A nanobody against the HisF subunit of imidazole glycerol phosphate synthase

The surface covered here is a patch of helices and loops on imidazole glycerol phosphate synthase subunit HisF from Blochmanniella pennsylvanica, an enzyme subunit of histidine biosynthesis. Hydrophobic side chains lie at its middle, with charged and polar ones around them. The binder is a nanobody, a single antibody domain that reads its target mainly through three loops, CDR1, CDR2 and CDR3. Both the structures and the verdicts on binding below are computed, not measured.

Target sequence: MLAKRIIPCLDVGNNKVIKGIQFKDHKIVGDILELANRYAKSGADELVFYDITASPNDQVVNKRWISQIAKVINIPFCVAGGINTLKQAKQILASGADKISINSPALINPMLIQELADHLGTQCVVVSIDTWHNPQKKIYQVKCYTGDSTRAKITTWQTLDWVKKVQEYGAGEIVLNMMNQDGMKNGYDLDQLRNIRKHCQVPLIASGGAGTYQHFLEAFRDADVDGALAASVFHNQIIDIHKLKQFLNKEGIKIRLC

Starting nanobody sequence: QVQLQESGGGLVQAGGSLRLSCAASGSTSGIDIMGWYRQAPGKEREFVAAIFSEGIKNYADSVKGRFTISRDNAKNTVYLQMNSLKPEDTAVYYCAVGLKRRRSGLYWGQGTQVTVSS

In silico complex, binder last:
């Protein structure tokens, strides 16, 4: 049985965490390196960096940022955001990232999943899925472009069907972003997680809704997820990762304490 | 093994139309997604359109409204109807096929040249 993972997510280029990437690359690198190092020392098992600041098509890929992260942390990390082609994914991995994550690009071109898995290996390919429970229709639907309120839309995919498709196409890990619970700190959608778990043969990462130690425990114990991703509870120091892992270990969850 | 043969490329004037075909042969059991990529001289290969066996279609933004993808499941053949062609559509067009039960990535055709003159 593999150890469960605690995965902080850092949004790059959001006004809240890190800003100023062009003329202020040095400052951005400093803030990112400080946060990454802090989480690694606190016992994070992996990090996810979501880069919303630049399209690879609009400028030269900034490898310094990624390569400097790779030098200062000894845990795996994943880069997400703006990855639409195999070339872009290769550049990110060559800069030192361990995995890449795609969401809307896979929905537009599902063959991208197969292309990435074939050339990079399934273990490098994460597919992130924004799932929305429609209370009127009582179904789970996949959304895309959820980071931009002017572009966000519901796709024709039901969540379970898309989960099955991405695995067939070579996704090595799935992150389930539970839109209804995101930011609420009221816990995960355990019913959805349990159902998805039954049809998910790759690592499943819960995202959206964590607010307490108990919420993490429920995801691992009751839904048998392989990891839990969170942002604000860690950034705002509501939850200390080291103490969270001690709690989970005491409750019988197989988790790395160092 | 899956073998793919494209046909229907050629020279056409701007505003004109072409219809590409790609027939899959060999071990075609399990074909799920069929589609088209294109590569212009000096550029990266880019996605054009794809269609699932159940009929769901996806298009690149640059071709929406002008190109229509379709398939004949009985013949394991995918089609790309290209209307209102522009010089920017000039490229080698590649057929690509993905199987269910992922093990081998995409199968690729040899490509067919489409040239749109101004």
């Amino acid at each position: 049985m593999l150890a469960k993972r605690i995965i902080p997510c850092l949004d790059v280029g959001n006004n809240k965490v890190i800003k100023g990437i062009q003329f202020k690359d040095h400052k951005i690198v400093g803030d990112i390196l400080e946060l990454a190092n802090r989480y690694a020392k606190s016992g994070a098992d992996e990090l996810v960096f979501y880069d919303i600041t630049a399209s690879p098509n609009d400028q030269v890929v900034n490898k310094r940022w990624i390569s400097q992260i790779a030098k200062v942390i000894n845990i795996p990390f994943c880069v997400a955001g703006g990855i639409n082609t195999l070339k872009q994914a290769k550049q990110i991995l060559a800069s030192g990232a361990d995995k890449i994550s795609i969401n809307s690009p896979a929905l537009i071109n599902p063959m991208l999943i197969q292309e990435l898995a074939d050339h990079l290996g399934t273990q490098c390919v994460v597919v992130s899925i924004d799932t929305w429970h429609n209370p009127q229709k009582k179904i789970y639907q996949v959304k895309c472009y959820t980071g931009d309120s002017t572009r966000a839309k519901i796709t024709t995919w039901q969540t379970l069907d898309w989960v099955k498709k991405v695995q067939e196409y070579g996704a090595g890990e799935i992150v389930l972003n539970m839109m209804n619970q995101d930011g609420m700190k009221n816990g995960y959608d355990l019913d959805q997680l349990r159902n998805i778990r039954k049809h998910c043969q790759v690592p499943l990462i819960a995202s959206g809704g964590a607010g307490t130690y108990q919420h993490f425990l429920e995801a691992f114990r009751d839904a048998d997820v392989d990891g839990a991703l969170a942002a604000s509870v860690f950034h705002n120091q509501i939850i200390d990762i080291h103490k969270l892992k001690q709690f989970l270990n005491k409750e019988g969850i197989k988790i790395r304490l160092c | 093994q899956v073998q793919l043969q494209e046909s229907g490329g050629g020279l056409v004037q701007a505003g004109g139309s072409l219809r590409l075909s790609c027939a899959a042969s060999g071990s075609t059991s399990g074909i799920d997604i069929m589609g088209w990529y294109r590569q212009a001289p000096g550029k990266e290969r880019e996605f054009v359109a794809a269609i699932f066996s159940e009929g769901i279609k996806n298009y690149a933004d640059s071709v929406k409204g002008r190109f229509t993808i379709s398939r004949d499941n009985a013949k394991n053949t995918v089609y790309l109807q290209m209307n209102s062609l522009k010089p920017e559509d000039t490229a080698v067009y590649y057929c690509a096929v993905g199987l269910k039960r992922r093990r081998s990535g995409l199968y690729w055709g040899q490509g067919t040249q489409v040239t749109v003159s101004s």

Residues are numbered sequentially along each chain. In the starting model, the binder's Ile33, Phe52 and Leu106 lie against a target surface that includes Pro110, Met111, Trp157 and Tyr169. Charge pairs flank them: the binder's Asp32 and Glu54 with the target's Lys165, and the binder's Glu44 with the target's Lys87. Each variant below is compared with the incumbent, the best design so far.

The first variant places tyrosine in place of Asp32, in CDR1. The aspartate forms a salt bridge with the target's Lys165 and a hydrogen bond to Tyr169, though it also sits near the like-charged Glu168. Our model suggests that this mutation severely hinders recognition of the target. No dependable placement of the variant emerges, so its contacts cannot be read. Tyrosine carries no charge to pair with Lys165, which probably contributes. The incumbent stays.

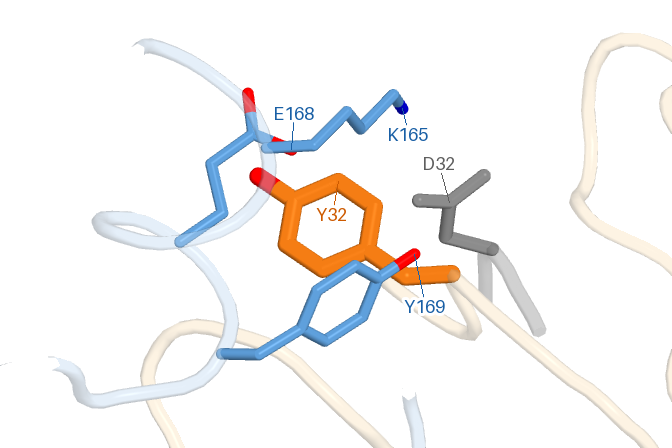
Tyrosine in place of Asp32, with the old side chain gray, the new one orange and the target's Lys165, Glu168 and Tyr169 blue. In every panel, a dashed line is a polar contact in that particular model; the text follows the consensus of the predictions, so the two can differ.

The next mutation is isoleucine in place of Ala50, at the edge of CDR2. The small alanine makes only slight contact with the target's Met111. Our calculations indicate that the mutation strongly disfavors complex formation with the target. Again the model finds no reliable pose. The likely reason is size: isoleucine may be too bulky for this close-fitting spot. The incumbent is unchanged.

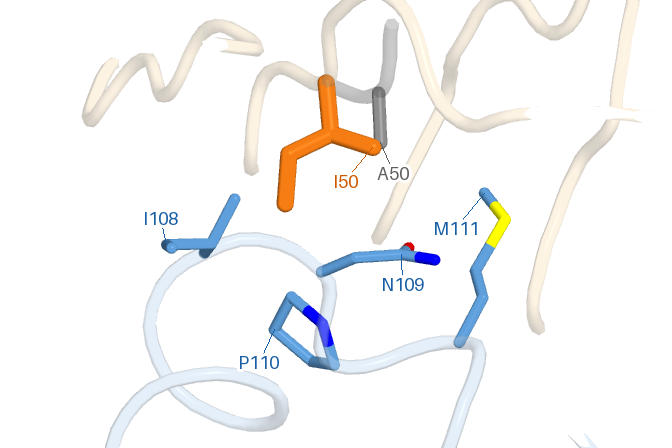
Isoleucine in place of Ala50, near the target's Ile108, Asn109, Pro110 and Met111.

Arginine in place of Phe52 comes next, also in CDR2. The phenylalanine rests against the target's Pro110, Trp157, Lys165 and Tyr169. Swapped into the incumbent, the mutation is predicted to impair binding to the target, plainly though not drastically. Arg52 keeps only Trp157, while Glu54 loses its salt bridge with Lys165 and Ile56 its packing on Trp157. A positive charge near Lys165 is probably unwelcome. Phe52 is retained.

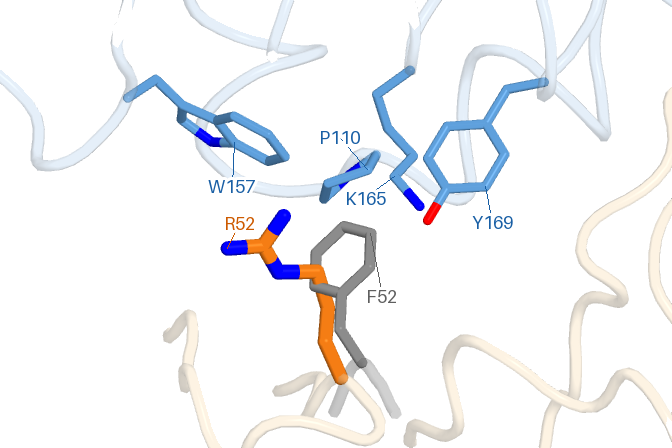
Arginine in place of Phe52, with the target's Pro110, Trp157, Lys165 and Tyr169.

Attention moves to CDR1 with phenylalanine in place of Ile33, whose side chain packs against the target's Pro110, Met111 and Tyr169. Predicted engagement of the target by this variant wanes sharply. The model gives no trustworthy pose. Both side chains are hydrophobic, so the larger size of phenylalanine is the more likely problem. Ile33 remains in the incumbent.

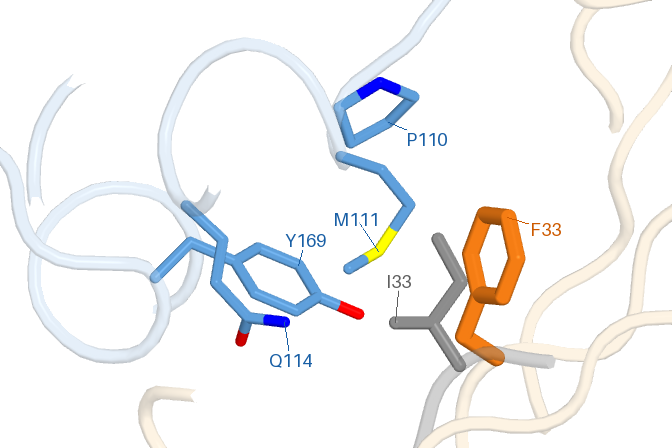
Phenylalanine in place of Ile33, with the target's Pro110, Met111, Gln114 and Tyr169.

Two mutations arrive together: aspartate in place of Glu54 in CDR2, and arginine in place of Lys100 in CDR3. Glu54 forms a salt bridge with the target's Lys165; Lys100 only grazes Glu168. One would expect this variant, compared with the incumbent, to bind the target more tightly. Yet Asp54 has no lasting contact with the target, and Arg100 touches Glu168 as lightly as the lysine did. The contacts do not explain the gain, and the pair cannot be separated. Both mutations are carried forward.

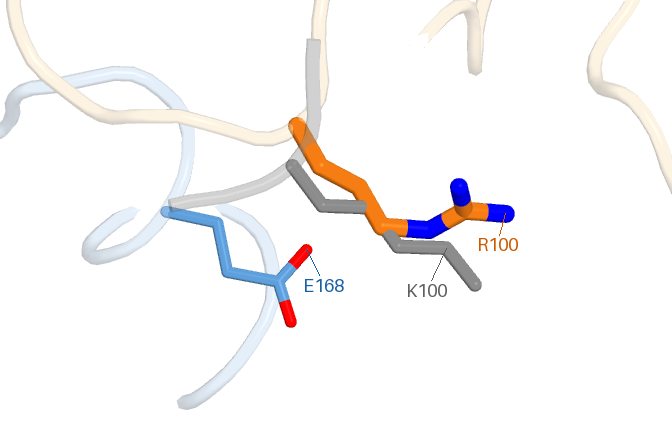
Arginine in place of Lys100, beside the target's Glu168.

The following variant also changes two CDR3 residues: asparagine in place of Gly98 and threonine in place of Arg102. Gly98 lies lightly against the target's Gln114, while Arg102 shares a backbone-to-backbone hydrogen bond with Glu168. Our model suggests that the combination severely hinders recognition of the target. Asn98 gains a hydrogen bond to Gln114, but Thr102 holds no steady contact. Nearby, Phe47 trades Met111 for Pro110, and Phe52 no longer packs on Lys165. Losing the link to Glu168 may outweigh the new bond, although neither mutation can be blamed alone. Neither is kept.

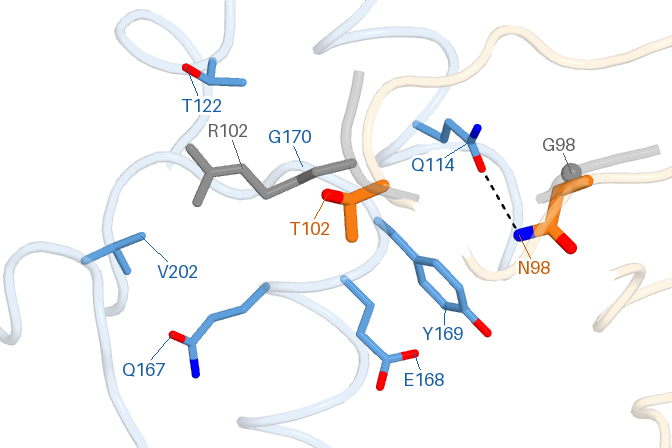
Threonine in place of Arg102 and asparagine in place of Gly98, with the target's Gln114, Thr122, Gln167, Glu168, Tyr169, Gly170 and Val202.

At position 52 the next mutation is methionine in place of Phe52, which still packs against the target's Pro110, Trp157, Lys165 and Tyr169. Our calculations indicate that it strongly favors complex formation with the target. Met52 touches the same four residues, and the only listed loss is packing of the binder's Arg103 on Thr122. An uncharged, hydrophobic side chain evidently suits this surface in the model, but the contacts do not show why methionine should surpass phenylalanine. Met52 joins the incumbent.

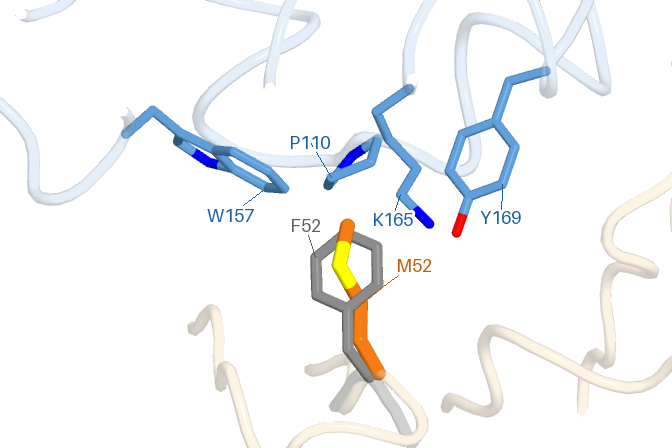
Methionine in place of Phe52, with the target's Pro110, Trp157, Lys165 and Tyr169.

Aspartate in place of Ile33 returns to the CDR1 residue that packs on the target's Pro110, Met111 and Tyr169. Swapped into the incumbent, the mutation is predicted to impair binding to the target severely. No dependable pose results. A negative charge is probably costly where a hydrophobic side chain had been packed. Ile33 stays.

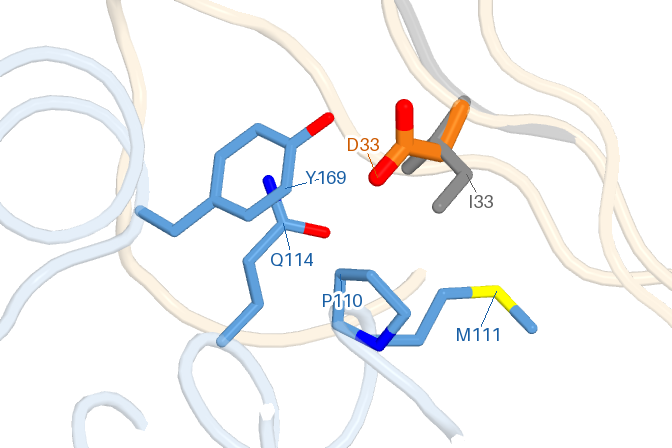
Aspartate in place of Ile33, laid onto the earlier design's pose, with the target's Pro110, Met111, Gln114 and Tyr169.

Another variant combines lysine in place of Ile33 with tyrosine in place of Arg102. The first replaces the same hydrophobic contact; the second replaces the residue whose backbone bonds to that of the target's Glu168. Predicted engagement of the target by this variant wanes sharply, and its placement is unreliable. Lysine's charge is likely to sit poorly among hydrophobic neighbors, but the share due to each mutation is unknown. Neither is adopted.

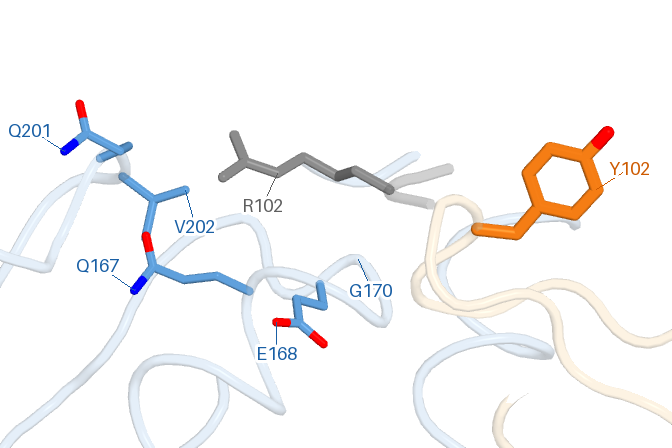
Tyrosine in place of Arg102, laid onto the earlier design's pose, with the target's Gln167, Glu168, Gly170, Gln201 and Val202.

In CDR2, arginine in place of Ile56 alters a residue that packs on the target's Trp157. One would expect this variant, compared with the incumbent, to bind the target more tightly. Arg56 keeps the packing on Trp157 and adds hydrogen bonds to Thr156, including one to its backbone. Arg102 also gains packing on Gln114, Ala117 and Tyr169, while Met52 loses Pro110. The added polar contacts plausibly account for the improvement. Arg56 is carried forward.

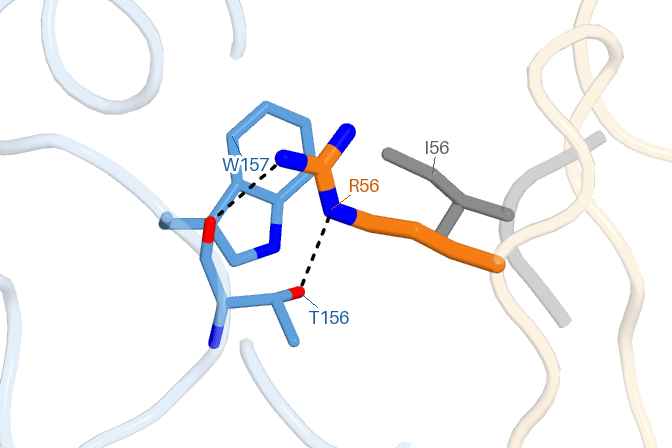
Arginine in place of Ile56, with the target's Thr156 and Trp157.

Valine in place of Ile33 is a smaller change to the residue resting on the target's Pro110, Met111 and Tyr169. Our model suggests that it does not appreciably affect recognition of the target. Val33 keeps Met111 and Tyr169 but gives up Pro110. Its similar hydrophobic character probably preserves most of what matters. With no clear gain, the incumbent keeps Ile33.

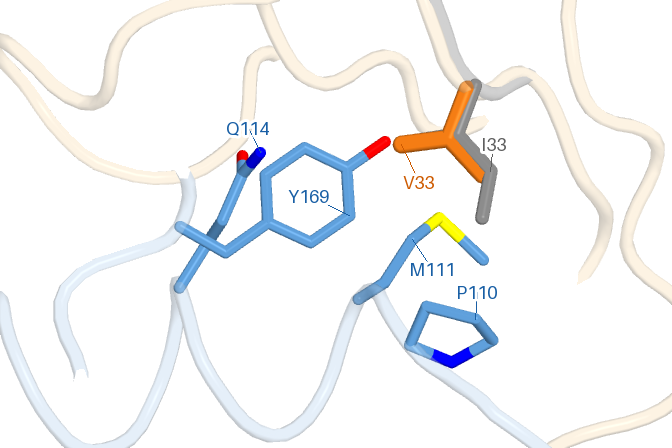
Valine in place of Ile33, with the target's Pro110, Met111, Gln114 and Tyr169.

Tyrosine in place of Ser104 enlarges a CDR3 side chain that only skims the target's Asp118. Our calculations indicate that the mutation is roughly neutral toward complex formation with the target. Tyr104 packs on Ala117, Thr122, Tyr169 and Gly170, and Met52 regains Pro110, but Arg102 loses its packing on Gln114, Ala117 and Tyr169. The new contacts may simply offset the lost ones. Ser104 stays.

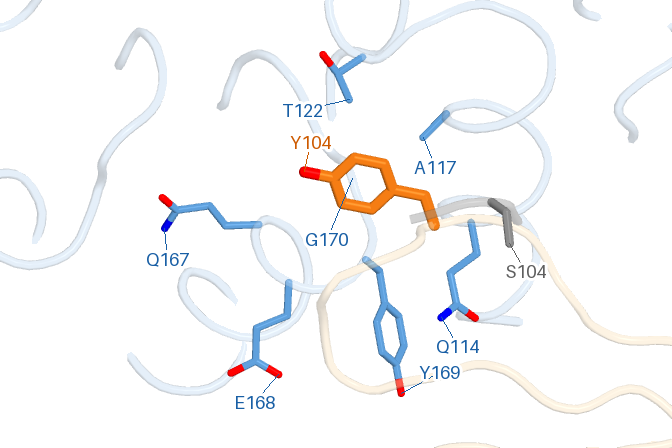
Tyrosine in place of Ser104, with the old binder laid onto the new pose and the target's Gln114, Ala117, Thr122, Gln167, Glu168, Tyr169 and Gly170.

Next to it, phenylalanine in place of Gly105 changes a residue in light contact with the target's Gln114 and Asp118. Swapped into the incumbent, the mutation is predicted to impair binding to the target severely. The model offers no dependable pose. Glycine has no side chain, so a bulky ring probably crowds the interface or disturbs the loop. Gly105 is retained.

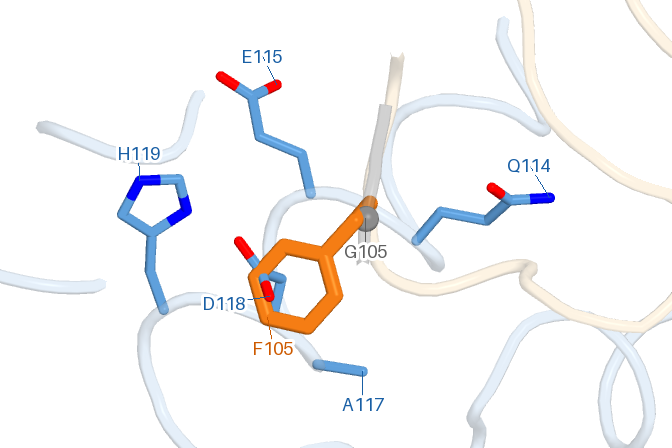
Phenylalanine in place of Gly105, laid onto the earlier design's pose, with the target's Gln114, Glu115, Ala117, Asp118 and His119.

Isoleucine in place of Leu99, also in CDR3, affects a residue whose backbone hydrogen-bonds to the target's Gln114. Predicted engagement of the target by this variant wanes, plainly but not drastically. The backbone bond survives and Arg100 now packs on Glu168, while Arg102 loses Gln114, Ala117 and Tyr169. The same Arg102 losses accompany the neutral tyrosine at position 104, so they do not by themselves explain the decline. Leu99 stays.

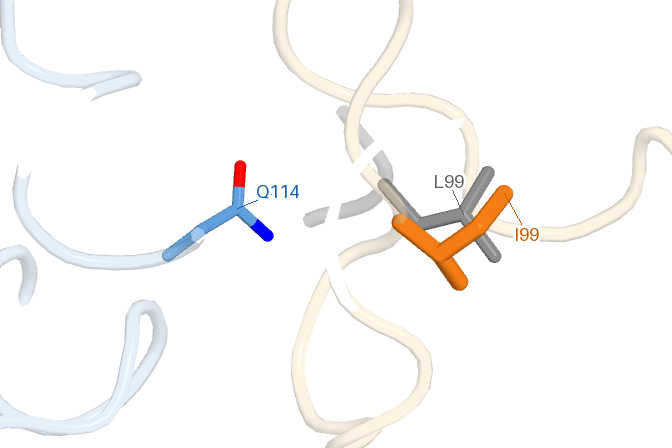
Isoleucine in place of Leu99, with the target's Gln114.

The overall best design is therefore the incumbent carrying Met52, Asp54, Arg56 and Arg100, predicted to bind far better than the starting nanobody.

Final nanobody sequence: QVQLQESGGGLVQAGGSLRLSCAASGSTSGIDIMGWYRQAPGKEREFVAAIMSDGRKNYADSVKGRFTISRDNAKNTVYLQMNSLKPEDTAVYYCAVGLRRRRSGLYWGQGTQVTVSS

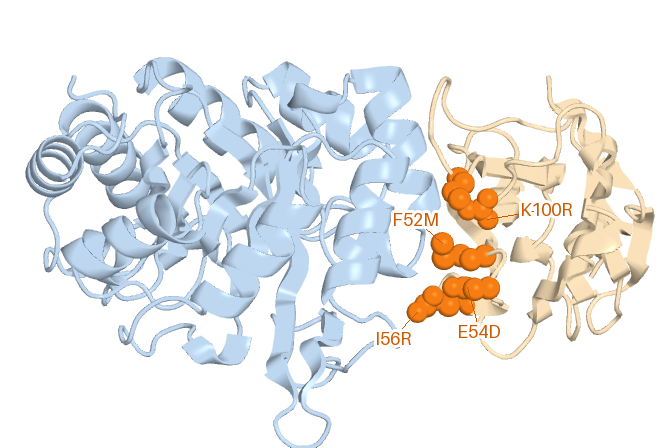
The whole final complex, with the target pale blue, the binder pale orange and the side chains that differ from the start shown as orange spheres.

For this target, the predictions favor a hydrophobic center with well-placed polar contacts around it. Position 33 needs a medium-sized aliphatic side chain against Met111 and Tyr169: isoleucine and valine score alike, whereas phenylalanine and aspartate fail, as does lysine when paired with a change at 102. Position 52 prefers methionine to phenylalanine and disfavors arginine near Lys165. At 56, arginine serves well by joining Trp157 and Thr156. Asp32 is best kept for its pairing with Lys165. Small residues are favored at 50 and 105, where the bulkier replacements tested are costly, and leucine is preferred to isoleucine at 99. Position 104 tolerates either serine or tyrosine. Arg102 appears worth keeping, but both of its replacements came with a second mutation, so its own importance is unproven, as is that of Gly98. Asp54 and Arg100 are favored only as a pair. Above all, the predictions advise against putting charge into the hydrophobic center or bulk into its tight spots, and against judging a mutation by its number of contacts alone.